Designing a Minibinder Against a C-Type Lectin Domain-Containing Protein

An extended stretch of protein chain poses two chemical problems: its backbone needs hydrogen-bond partners, and its greasy side chains need cover. Our target, a C-type lectin domain-containing protein from Ovalentaria, presents such a stretch, along with a helix that mixes nonpolar and charged groups. All structures and binding outcomes here are predictions, with no experimental measurement behind them.

Target sequence: MMKLMTASALLFAMVTLTTAAGEWYLVKKSPSCPCGWTEYYDQCLIYVAKPMSWAQAEINCQSMNANLASVQSLEEYQVIQRLISDATQQDGPAWIGASDAIKEKFWFWSDGTPLKYTNWCTGQPDNFQGNQNCAYVNFSDKKCWDDGGCEYVIPSVCAKKN

Starting binder sequence: EKKLEEYLLIRVLVQKNGKKRSKEELKEEAKEIYKEALSKLPISDPEFVGAKTVSEIDENGNPEVKYLDVILKVKLKEPLDEEPEFLEVKLQ

The binder's first strand pairs with the target's backbone from Glu23 to Lys29, its helix covers target Trp24, and its second strand meets target Glu39 to Tyr41. Each mutant is built on the best design so far, the working design, and compared with it. Residues belong to the binder unless marked as the target's.

Mutant 1. We begin with Tyr7Asp and Ala37Phe. Tyr7 pairs with target Val27, rests against target Lys29 and hydrogen-bonds to target Glu39, while Ala37 lies against target Trp24. If these changes are made, binding is likely to be far poorer. No reliable pose emerges. Aspartate may repel target Glu39, or phenylalanine may crowd the tryptophan.

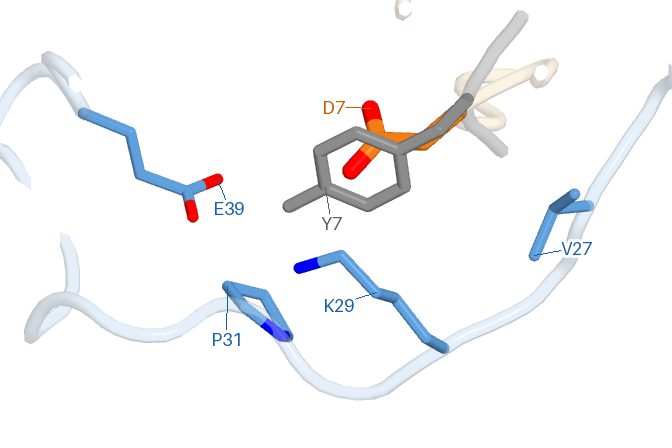
Tyr7Asp overlaid on the earlier pose near target Val27, Lys29, Pro31 and Glu39, with the old side chain gray, the new one orange and target residues blue. Only one of the repeated predictions is pictured each time, with dashes for its possible hydrogen bonds; the text counts only contacts that most of the models share.

Mutant 2. Asp45Lys and Glu47Trp replace second-strand residues that have no steady target contact. For this mutant, the interface is predicted to bind better, and it becomes the working design. The binder shifts, setting Trp47 against target Thr38, Val79, Arg82 and Leu83, while Lys45 only grazes target Arg82. Burying a large ring is a plausible source of the gain, though the two changes are not separated.

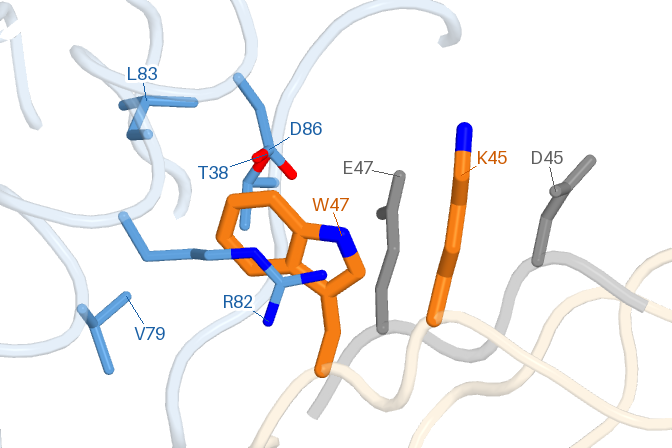
Glu47Trp and Asp45Lys with target Thr38, Val79, Arg82, Leu83 and Asp86.

Mutant 3. Next come Glu6Tyr and Glu88Asp. Glu6 forms a salt bridge with target Lys28, and Glu88 has no lasting contact. What the pair does, basically, is leave predicted binding about as it was, so the working design stays. Tyr6 lies on target Leu26, and Asp88 remains unengaged. New nonpolar contact may offset the lost salt bridge.

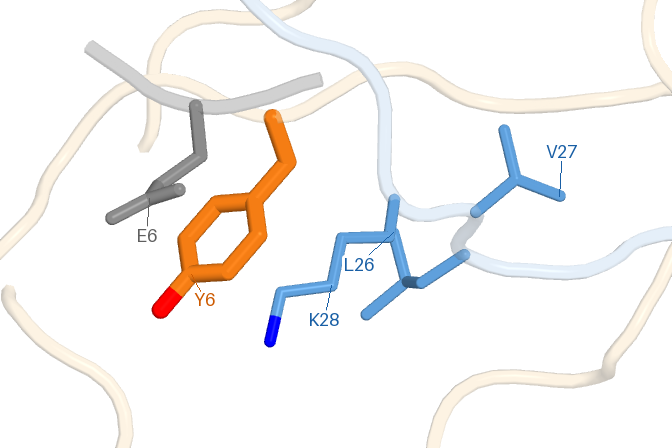
Glu6Tyr with target Leu26, Val27 and Lys28.

Mutant 4. Val49Leu alters a residue that touches target Glu39 and pairs with target Tyr41, and Leu87Gln one that rests on target Val27. With both made, binding is likely to be poorer. Leu49 keeps its contacts, but Gln87 only brushes target Lys28, and in the shifted pose Tyr7 loses its bond to target Glu39. A polar amide is probably inferior cover for a valine.

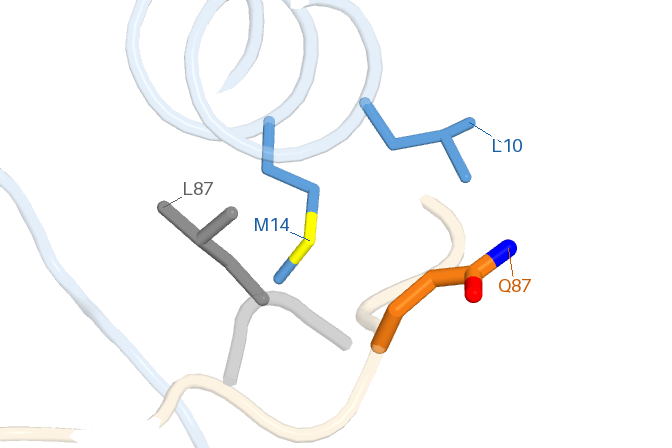
Leu87Gln with target Leu10 and Met14, the old binder overlaid on the new pose.

Mutant 5. In Glu83Tyr and Val89Glu, the outgoing glutamate has no steady contact and the valine skims target Val27 and Lys29. For this mutant, predicted binding is much the same, and neither change is kept. The pose moves, Tyr83 meets target Leu26 as Leu80 leaves it, and Glu89 grazes target Leu10. One nonpolar contact seems simply to replace another.

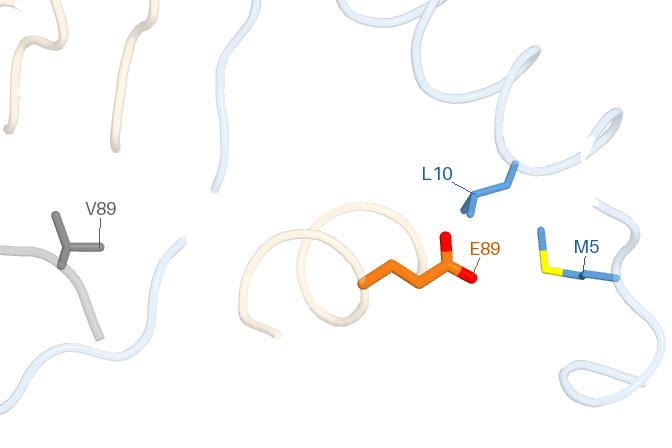
Val89Glu with target Met5 and Leu10, the old binder overlaid on the new pose.

Mutant 6. Now take Lys45Arg and Phe48His. Lys45 grazes target Arg82, and Phe48 nestles against target Tyr40, Tyr41 and Glu75. Their predicted effect is to leave binding roughly where it was, so the working design stands. Arg45 forms a salt bridge with target Asp86 but sits near the like charge of target Arg82. His48 trades packing for a hydrogen bond to target Glu75. Gains and costs may cancel.

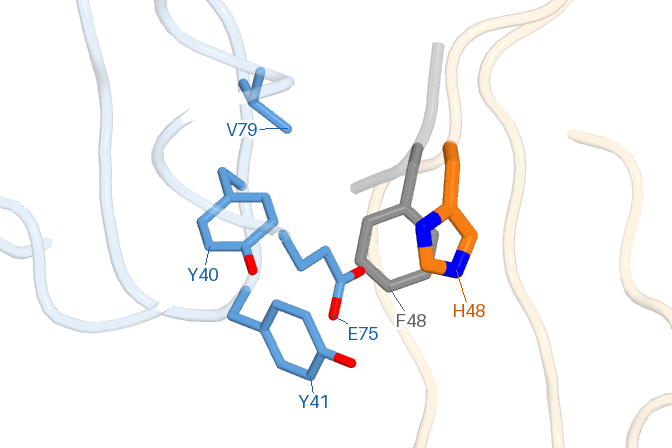
Phe48His with target Tyr40, Tyr41, Glu75 and Val79.

Mutant 7. Lys2Gln changes a residue without steady contact, and Pro46Val one whose backbone hydrogen-bonds to target Arg82. If both are made, binding is likely to be better, and this becomes the working design. Gln2 brushes target Ser30, and Val46 keeps the backbone bond. As the pose shifts, Arg21 bonds to the backbone of target Ala21, while Trp47 leaves target Thr38 and Leu83 and bonds to target Asp86. Removing proline's constraint may let the strand settle differently, but neither change is tested alone.

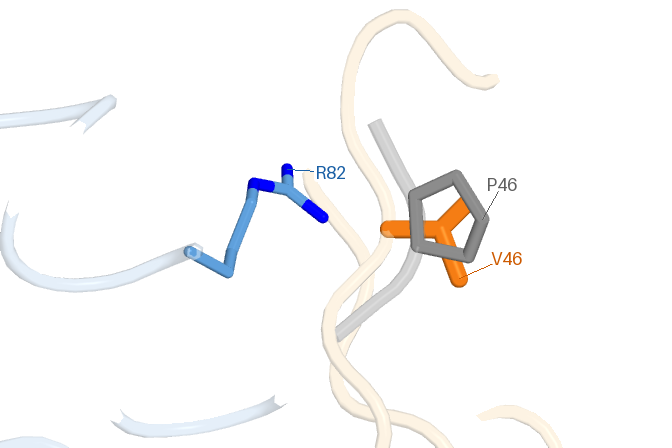
Pro46Val with target Arg82.

Mutant 8. Consider Leu13Pro with Ile33Val. Leu13 touches and pairs with target Ala21, and Ile33 covers target Gly22, Glu23 and Trp24. For this mutant, the interface is predicted to bind far worse. Val33 keeps the same partners, but Pro13, though still touching, loses the backbone bond, and Arg21 lets go too. Proline has no amide hydrogen to donate, which probably frays the strand pairing.

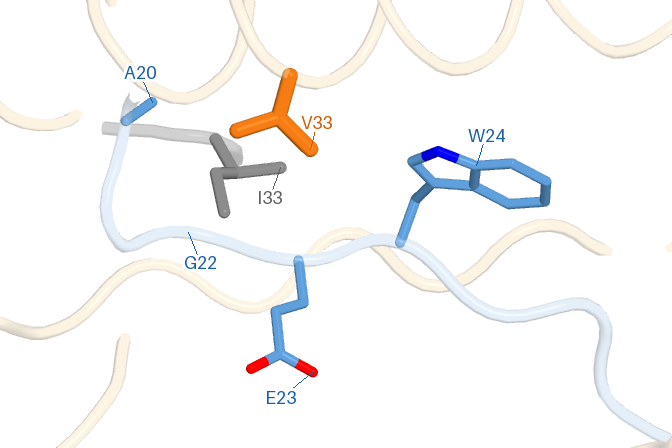
Ile33Val with target Ala20, Gly22, Glu23 and Trp24.

Mutant 9. Glu5Ala and Lys16Ala shorten two side chains. Glu5 pairs with target Lys29 and contacts target Pro31, whereas Lys16 lightly touches target Ala21. What they do, basically, is sharply reduce predicted binding. The model finds no dependable placement. Since alanine can still make backbone bonds, the old contacts do not readily explain this.

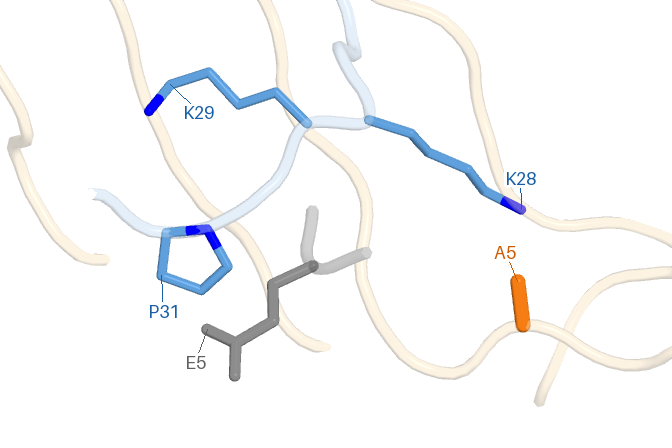
Glu5Ala overlaid on the earlier pose, with target Lys28, Lys29 and Pro31.

Mutant 10. Here the changes are Leu4Phe and Glu88Gln. Leu4 leans on target Lys28 and Lys29, and Glu88 has no steady partner. With these in place, binding is likely to be poorer. Phe4 holds no contact, Gln88 grazes target Ala13, and the displaced binder loses the hold of Leu13 and Arg21 on target Ala21. A rigid ring may fit the lysines' hydrocarbon stems less well than leucine does.

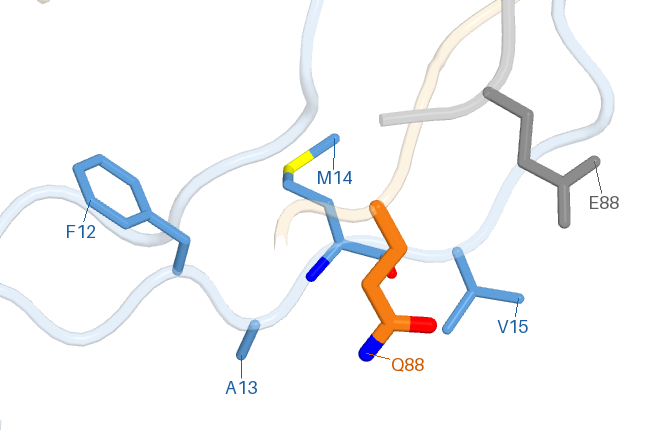
Glu88Gln with target Phe12, Ala13, Met14 and Val15, the old binder overlaid on the new pose.

Mutant 11. Lys3Arg and Leu8Ile are conservative changes. Lys3 skims target Ser30 and Pro31, and Leu8 sits against target Trp24. For this mutant, the interface is expected to bind worse. Ile8 still meets the tryptophan and Arg3 has no steady contact, but the pose moves and Arg21 and Trp47 lose their hydrogen bonds. Isoleucine's different branching may nudge the strand out of position.

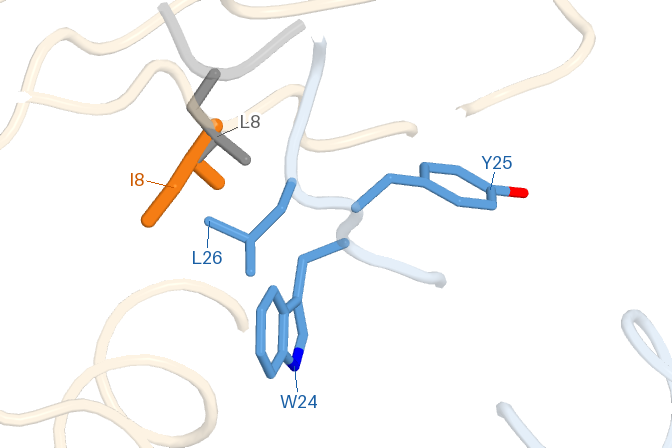
Leu8Ile with target Trp24, Tyr25 and Leu26.

Mutant 12. Ala37Gln alters the residue against target Trp24, and Phe48Glu the ring beside target Tyr40, Tyr41 and Glu75. Together they greatly reduce predicted binding. Gln37 touches and hydrogen-bonds to target Trp24, and Glu48 does likewise with target Tyr41, but the binder shifts and loses its bonds to target Ala21. Glutamine may be too bulky, and glutamate, unlike the histidine tried earlier, may repel target Glu75.

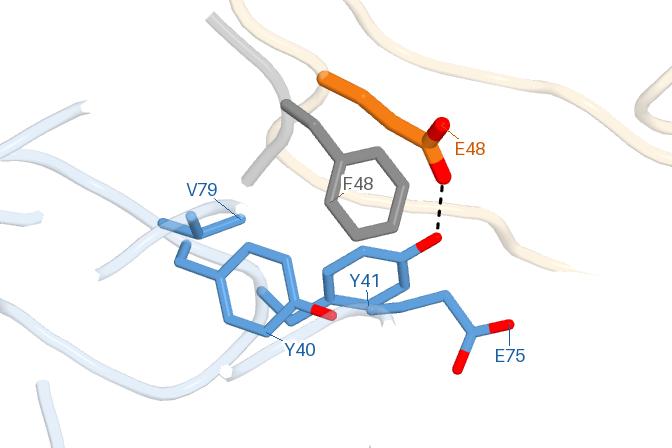
Phe48Glu with target Tyr40, Tyr41, Glu75 and Val79.

Mutant 13. Lys16Val and Arg21Val both lie near target Ala21, which the lysine brushes and the arginine hydrogen-bonds. If they are made, binding is likely to be far poorer. No trustworthy pose results. Valine cannot supply arginine's side-chain bond, and losing two charges may also unsettle the binder's loop.

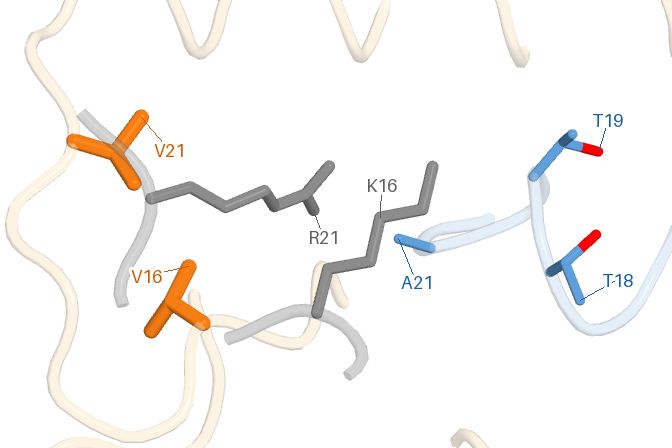
Lys16Val and Arg21Val overlaid on the earlier pose, with target Thr18, Thr19 and Ala21.

Mutant 14. Ile10His and Glu29Tyr change lightly engaged residues: Ile10 grazes target Glu23 and Trp24, and Glu29 grazes target Ala20 to Gly22. For this mutant, predicted binding is far worse. The complex has no convincing arrangement. Such faint contacts do not explain the loss, and the binder's own fold may be disturbed.

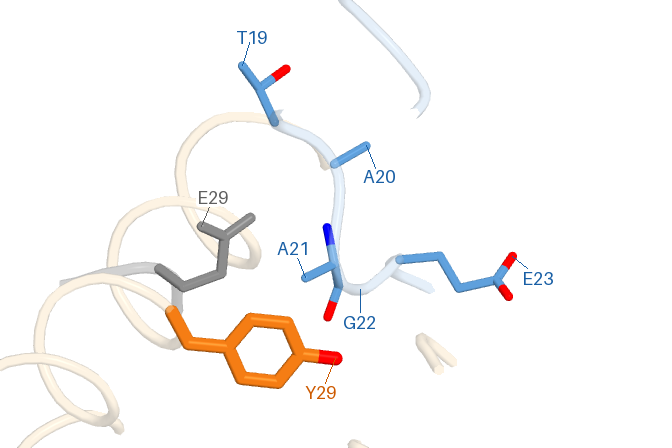
Glu29Tyr overlaid on the earlier pose, with target Thr19, Ala20, Ala21, Gly22 and Glu23.

Mutant 15. Ala37Asn replaces the methyl group against target Trp24, and Glu88Asp shortens an unengaged side chain. What they do, basically, is cut predicted binding severely. Asn37 hardly reaches the tryptophan, Asp88 remains free, and the shifted binder loses its bonds to target Ala21. Glu88Asp was tolerated in mutant 3, so suspicion falls on position 37, where phenylalanine, glutamine and asparagine may all be too large.

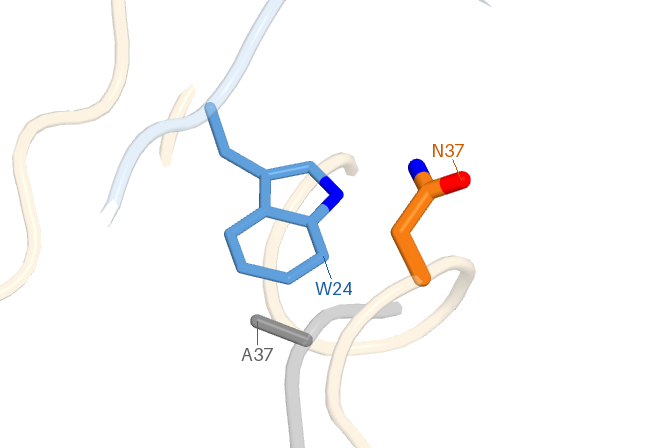
Ala37Asn with target Trp24, the old binder overlaid on the new pose.

Mutant 16. Lys3Leu and Arg21Asn replace the lysine skimming target Ser30 and Pro31 and the arginine bonded to target Ala21. If both are made, binding is likely to be poorer. Neither new residue holds a contact, and Trp47 loses its bond to target Asp86. Asparagine, like valine, probably lacks arginine's reach, although the change at position 3 may contribute.

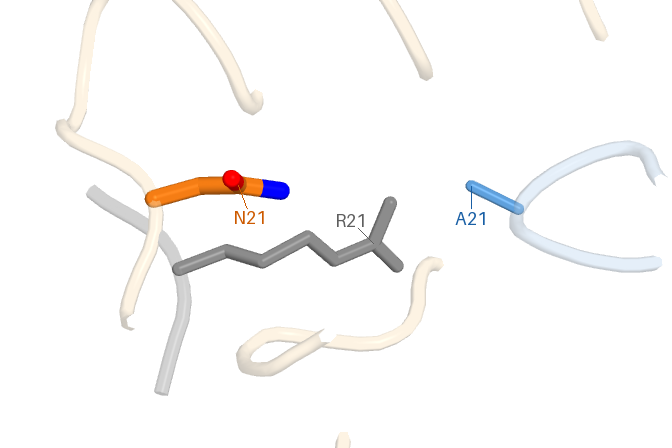
Arg21Asn with target Ala21.

The best design overall is mutant 7, which carries Lys2Gln, Asp45Lys, Pro46Val and Glu47Trp. It is predicted to bind far better than the starting design, with a confidently modelled interface.

Final binder sequence: EQKLEEYLLIRVLVQKNGKKRSKEELKEEAKEIYKEALSKLPISKVWFVGAKTVSEIDENGNPEVKYLDVILKVKLKEPLDEEPEFLEVKLQ

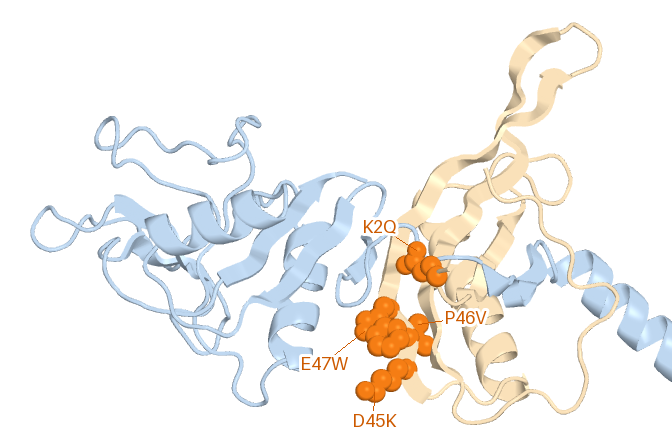
The final complex, with the target pale blue, the binder pale orange and side chains that differ from the start as orange spheres.

What does this target want? Because the changes come in pairs, preferences at single positions are inferences. The predictions favor an unbroken strand, with binder residues 5, 7, 9, 11 and 13 pairing along the target from Lys29 back to Ala21. They favor leucine at 4, tyrosine at 7 to reach target Glu39, and a long hydrogen-bond donor, arginine, at 21. Target Trp24 is best covered by Leu8, Ile33, Lys40, Leu41 and a small Ala37, and the target's Tyr25 and Val27 by nonpolar residues such as Leu87 and Val89.

On the second strand, the predictions favor valine at 46, tryptophan at 47 against target Arg82 and Asp86, an aromatic ring at 48 beside target Tyr40 and Tyr41, and backbone bonds from 49 and 51 to target Tyr41. They argue against proline in the pairing strand, larger residues at 37, and acids at 7 or 48 near the target's glutamates. They also advise leaving Lys3 and Lys16 alone, since every mutant that replaces either is predicted to bind worse.